The binder covered a surface made mostly of β-strands on the single-stranded DNA-binding protein of Pedobacter, where exposed aromatic and aliphatic side chains lay among charged and polar ones. The binder itself was a three-helix miniprotein of 64 residues.

Target sequence: MKNVINKVTLTGNAGTEVQIKNFTEKQKLARVSLAVNEYYKNIKGEPVKRTHWFQLVFWNEHADRALDTIKKGTRLTIEGRLQSLNYETKKGLKRQVTEIVVQTMQAINN

Starting binder: MEKELMKIAQRVLKEYPGGSSEEAMREFLKEVRKVMGEDESEKTDQAIVDYARFFARVLEQREQ

Backbone model:
Amino acid sequence: MKNVINKVTLTGNAGTEVQIKNFTEKQKLARVSLAVNEYYKNIKGEPVKRTHWFQLVFWNEHADRALDTIKKGTRLTIEGRLQSLNYETKKGLKRQVTEIVVQTMQAINN
Amino acid sequence: MEKELMKIAQRVLKEYPGGSSEEAMREFLKEVRKVMGEDESEKTDQAIVDYARFFARVLEQREQ
């Protein structure tokens, strides 16, 4: 496990308010969607914006900081790791969800 | 329900100590669905994903 590189750094805007789930006294989760804009020119030379959406997950003390810091629209820079969740629905359908487990965050208020 | 969630997680880990994380996850969610069977708010797709996140966290912490 130690020689694996799994690091993501992104700057974007929160697309939602922070959603909290308390599992136990020691395990708390915050969920936030992050909009990351990519700007480029198309083949006609016209400026185009493409928005990529990512699911951010904050655990425990990170969830508390997220709740205190992030509002819908907040611009933030995060560093974290990708996590793939594989599970089956009640009907047996396989689902995969990819998310970013946030390790550091800094809000950019400007 | 917090007590039940940790008990389920611990039982699954004991039963599948050397099994794959996918098998453990499947069993964990199966047991969670049984316990949450009477609470319709806990049967949503979002709730199930959150419980999967919880168990993935438990697995990660077990591995140090």

Nothing here was measured: every structure was predicted, and every outcome came from a model's assessment of the interface. Each candidate carried substitutions in the binder and was compared with the running best, initially the starting design.

## Candidate 1: R53S

R53, in the binder's third helix, lay against target L29, V57, W59 and L85 and formed a salt bridge with E99, close to the like charge of target R31. With serine there, predicted binding was essentially unchanged, and arginine stayed. The serine hydrogen-bonded to target R31 and E99. These bonds, with relief from charge repulsion, may have offset the lost packing.

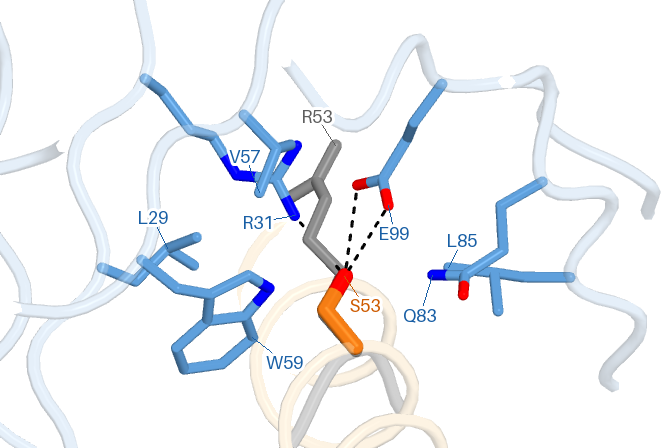
R53S near target R31, W59 and E99, with the old side chain gray, the new one orange and target residues blue. Throughout, dashed lines are the polar contacts of just the one model drawn; the discussion ignores those that don't recur across predictions.

## Candidate 2: A52I

The binder's A52, also in helix 3, only grazed target L85. Isoleucine left the design about as likely to bind, by the model, and was not kept. It reached target L85 and Y87, but binder E2 and F54 lost touch with target T24, possibly cancelling the gain.

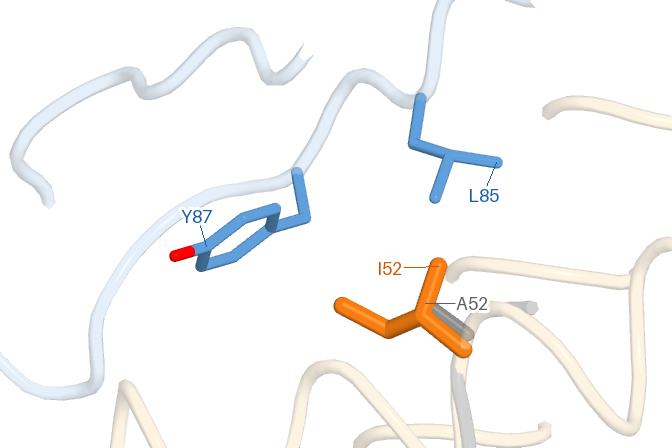
A52I beside target L85 and Y87.

## Candidate 3: R57H

Late in helix 3, binder R57 rested on target W59. Histidine improved predicted binding, and this candidate became the running best. H57 kept the tryptophan contact and added hydrogen bonds to target Q27 and N60. A compact ring able to donate and accept hydrogen bonds probably suited an aromatic site bordered by amides, although the whole binder also shifted, rearranging the contacts of helix 1.

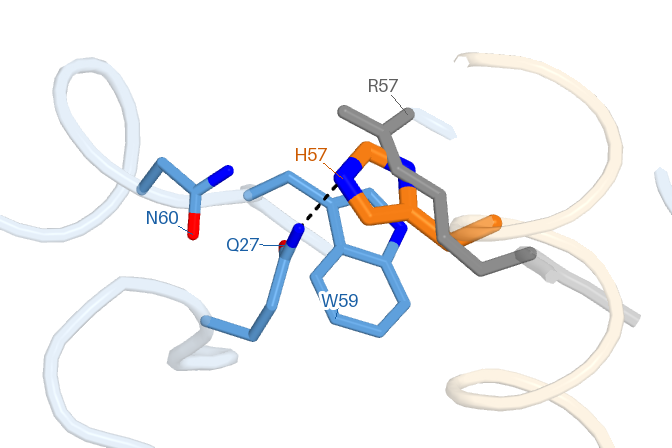
R57H with target Q27, W59 and N60.

## Candidate 4: M36D+Q61H

Binder M36, in the loop after helix 2, touched target T89, while Q61 in helix 3 hydrogen-bonded to target Q27. The pair made binding less likely, by the model, and was dropped. D36 formed a salt bridge with target K90, but H61 found no lasting partner, and binder H57 lost its bond to target N60. An exposed ion pair apparently could not repay these losses, though neither substitution could be blamed alone.

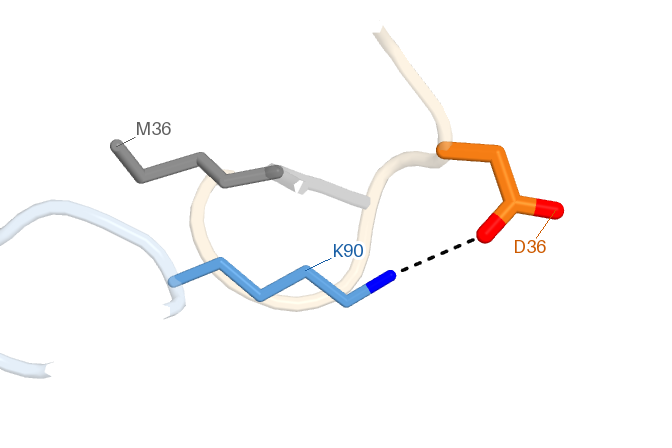
M36D near target K90, with the old binder laid onto the new pose.

## Candidate 5: R53S

In the shifted pose, binder R53 contacted target W59 and Q83, hydrogen-bonded to the backbone of Q83 and V97, and paired with E99. This time serine reduced predicted binding, so arginine remained. S53 again bonded to target R31 and E99, but was too short to replace the backbone bonds. Arginine had probably become more valuable in this pose, which would explain why one substitution gave two different results.

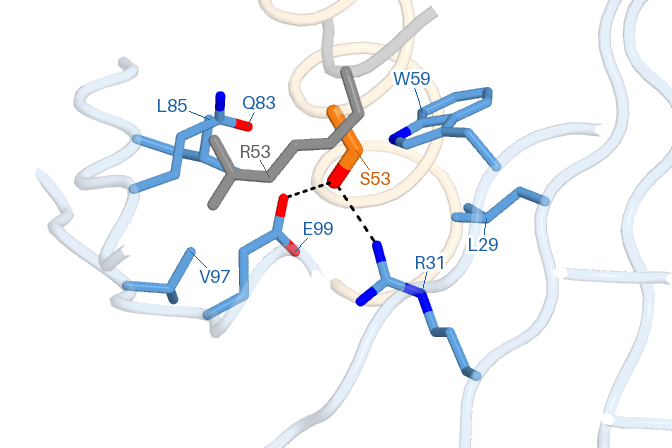
R53S among target R31, W59, Q83, V97 and E99.

## Candidate 6: H57M

Binder H57 lay on target W59 and hydrogen-bonded to Q27 and N60. The methionine variant was less likely to bind, by the model, and histidine was retained. M57 touched target Q27 and W59 without either hydrogen bond, and the pose moved again. Since arginine had also covered W59, the polar bonds seemed to be what set histidine apart.

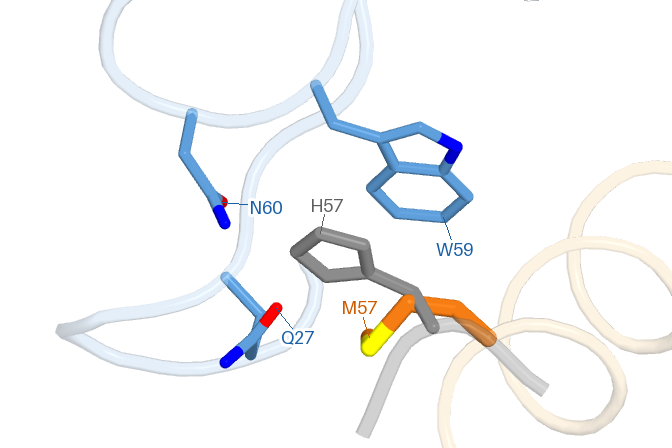
H57M with target Q27, W59 and N60.

## Candidate 7: D45H

Early in helix 3, binder D45 made only glancing contact with target Y87 and R95. Predicted binding improved with histidine, which was carried forward. H45 lay against both residues and hydrogen-bonded to the tyrosine. The ring probably offered them a broader surface than the small carboxylate had. Nearby, binder E42 gained a salt bridge with target R95, while binder R33 gave up bonds to the target's E88–K90 stretch.

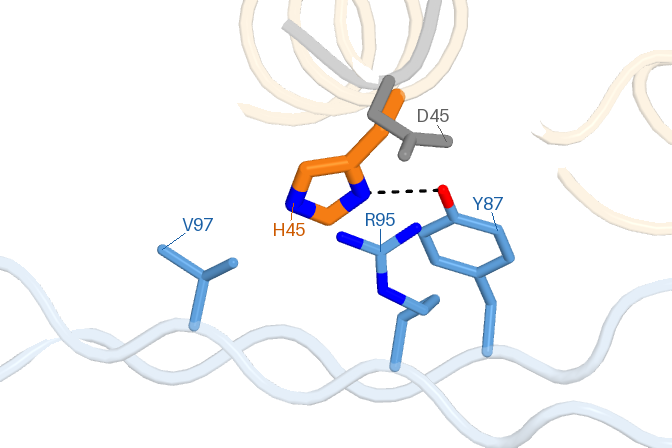
D45H beside target Y87, R95 and V97.

## Candidate 8: E2Q

At the start of helix 1, binder E2 formed a salt bridge with target K21. Glutamine made no appreciable difference to predicted binding and was not adopted. Q2 hydrogen-bonded to the same lysine, suggesting that a neutral polar partner served as well as a charged one.

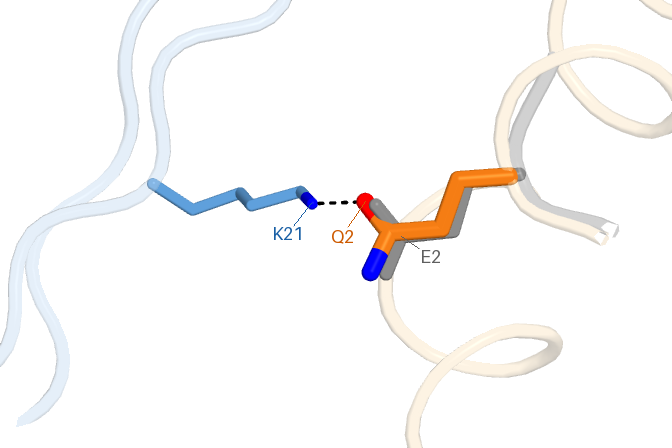
E2Q next to target K21.

## Candidate 9: L29M+R33F

In helix 2, binder L29 touched target L85 and Y87, and R33 hydrogen-bonded to the backbone of target E88. Together the substitutions reduced predicted binding, and both were discarded. M29 retained only Y87, while F33 lay against target T89 and K90 with no side-chain donor for the backbone. Binder M36, E38 and E40 also lost contacts with target T89 and K91, so a disturbed loop may have contributed.

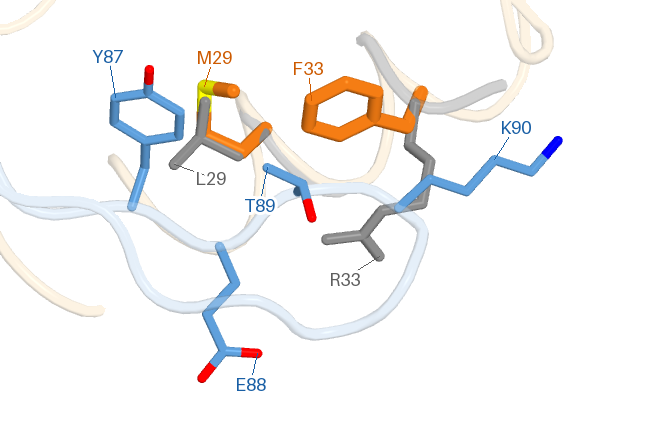
L29M+R33F near target Y87, E88, T89 and K90, with the old binder laid onto the new pose.

## Candidate 10: E60G

Near the end of helix 3, binder E60 formed a salt bridge with target R81 and a hydrogen bond with Q83. Glycine left the design less likely to bind, by the model, so glutamate stayed. G60 made no persistent target contact. Losing the polar interactions was the likely cause, though glycine also tends to destabilize helices.

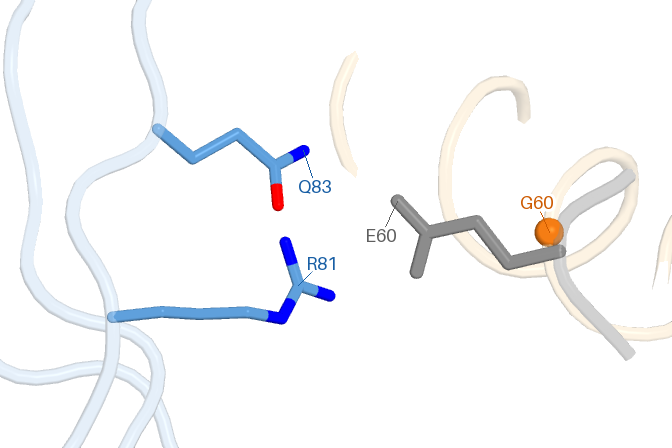
E60G with target R81 and Q83.

## Candidate 11: D50Y+R53S

In helix 3, binder D50 touched target F23 and paired with R31, while R53 contacted target W59, Q83 and E99. Predicted binding held about level, and the running best stood. Y50 spread across target K21, F23, L29 and R31, and S53 hydrogen-bonded to E99. The tyrosine's wider coverage may have compensated for the lost salt bridges, but it was never tried alone.

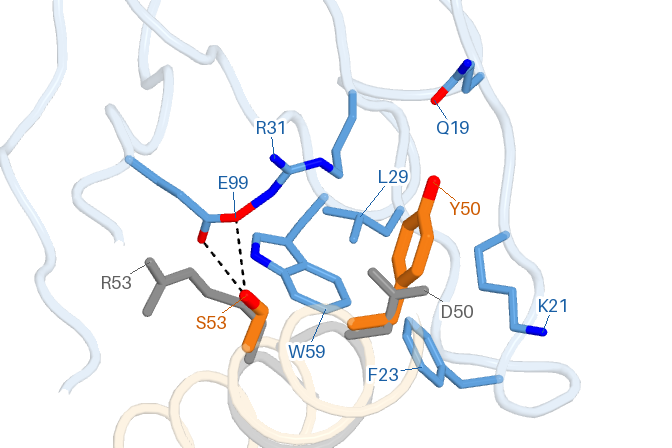
D50Y+R53S among target K21, F23, L29, R31, W59 and E99.

## Candidate 12: K34A+A52L

Binder K34, in helix 2, brushed target K90, and A52 touched target L85. This candidate was more likely to bind, by the model, and became the running best. The backbone of A34 hydrogen-bonded to target K90, and L52 contacted both L85 and Y87. Removing a positive charge near a lysine and filling a hydrophobic gap were both plausible benefits. Neither was isolated, and isoleucine at binder position 52 had earlier reached the same residues without a gain.

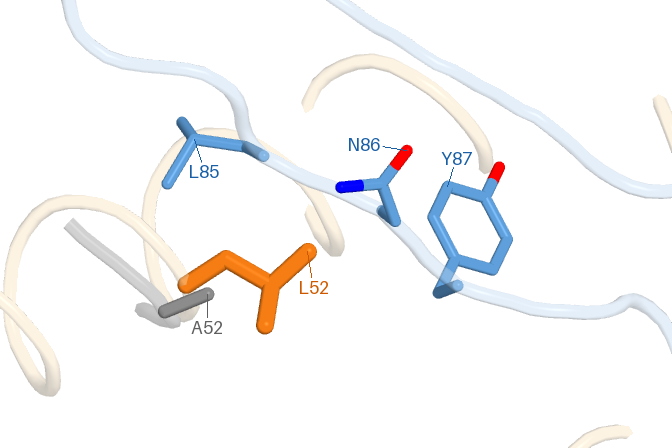
A52L beside target L85, N86 and Y87.

## Candidate 13: F54Q

Binder F54, midway along helix 3, nestled against target F23, T24 and Q27. Predicted binding was reduced with glutamine, which was set aside. Q54 kept only F23, and binder D50 lost its salt bridge with target R31. A flexible amide probably could not cover this patch as the flat, nonpolar ring had.

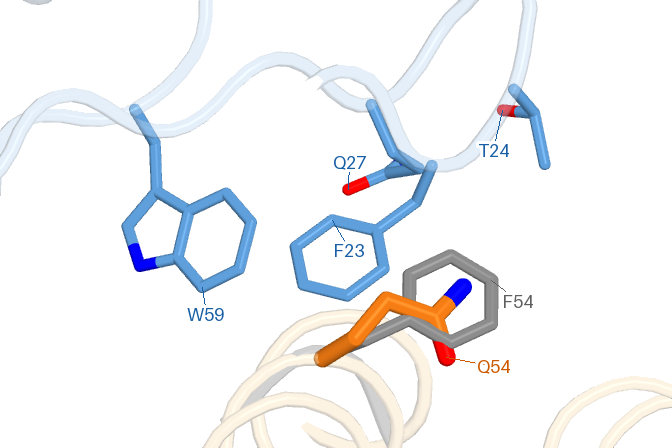
F54Q with target F23, T24, Q27 and W59.

## Candidate 14: L52K+H57Y

Binder L52 sat against target L85 and Y87, and H57 engaged target Q27, W59 and N60. The pair sharply reduced predicted binding and was rejected. K52 left the hydrophobic patch for target N86, bonding to its backbone. Y57 kept W59 and N60 but lost Q27, and helix 2 shed several contacts. A charge at a nonpolar site and a bulkier ring could each have hurt, and their effects could not be separated.

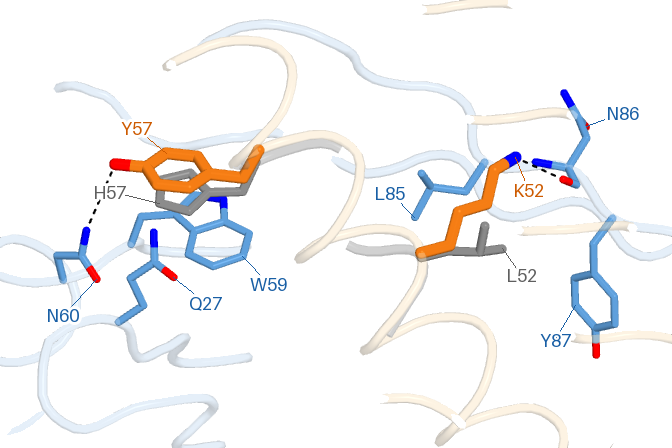
L52K+H57Y with target Q27, W59, N60, L85, N86 and Y87.

## Candidate 15: K7A

Binder K7, in helix 1, had no regular contact with the target. Alanine left predicted binding much as it was, and lysine was kept. A7 made no contact either, as expected for a position outside the interface.

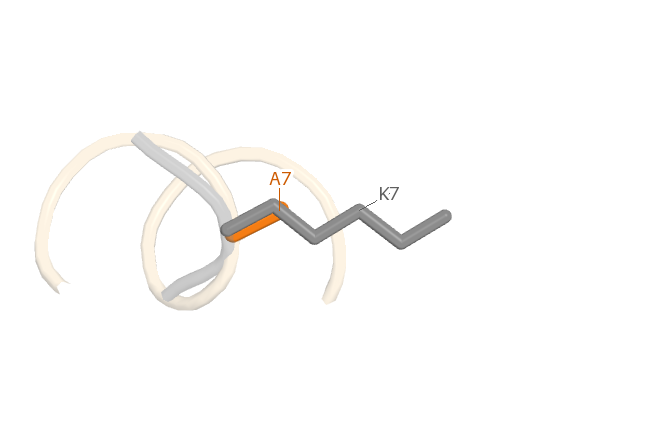
K7A, with no target residue near enough to be drawn.

## Candidate 16: R33Y+R53K

Binder R33 hydrogen-bonded to the backbone of target T89 and K90, while R53 lay across target R31, V57, W59 and L85 and paired with E99. By the model, the double substitution made binding less likely, and it was not kept. Y33 lay along target E88–K90 and bonded to the backbone of E88. K53 preserved the salt bridge and bonded to target Q83, but lost R31 and W59. Arginine's broad guanidinium group may have been missed at either site.

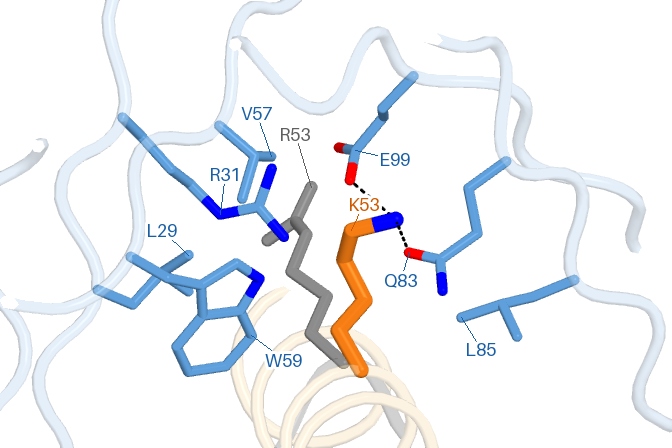
R53K among target R31, V57, W59, Q83, L85 and E99.

## The final design

Candidate 12, carrying K34A+D45H+A52L+R57H, was the best overall. Its interface was confidently modelled, and its predicted binding was greatly improved over the start.

Final binder: MEKELMKIAQRVLKEYPGGSSEEAMREFLKEVRAVMGEDESEKTHQAIVDYLRFFAHVLEQREQ

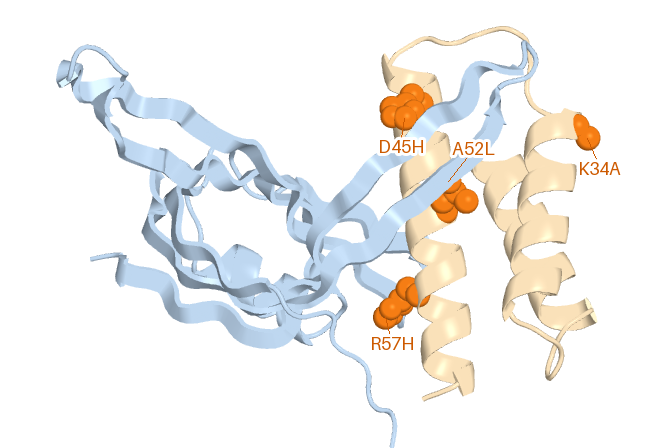
The final complex, with the target pale blue, the binder pale orange and side chains that differ from the start as orange spheres.

## What the target wanted

The predictions favored a third helix that covered the target's exposed aromatics and bonded to the polar groups around them. Single substitutions supported histidine at binder position 45 against target Y87 and R95, histidine at 57 among Q27, W59 and N60, phenylalanine at 54 beside F23, and glutamate at 60 opposite R81. Once H57 was present, they also favored arginine at 53, spanning target W59 and E99. Leucine at binder position 52, against target L85 and Y87, and alanine at 34 were supported only as a pair. Binder positions 2 and 7 tolerated the changes tried.

The model disfavored trading the hydrogen bonds of binder H57 for packing alone, replacing the ring of F54 with an amide, and removing the side chain of E60. Aromatics at binder position 33, aspartate at 36 and lysine at 52 also appeared in poorer candidates, though always with a second substitution. New contacts did not by themselves improve predicted binding, and their value seemed to depend on what the rest of the interface gave up.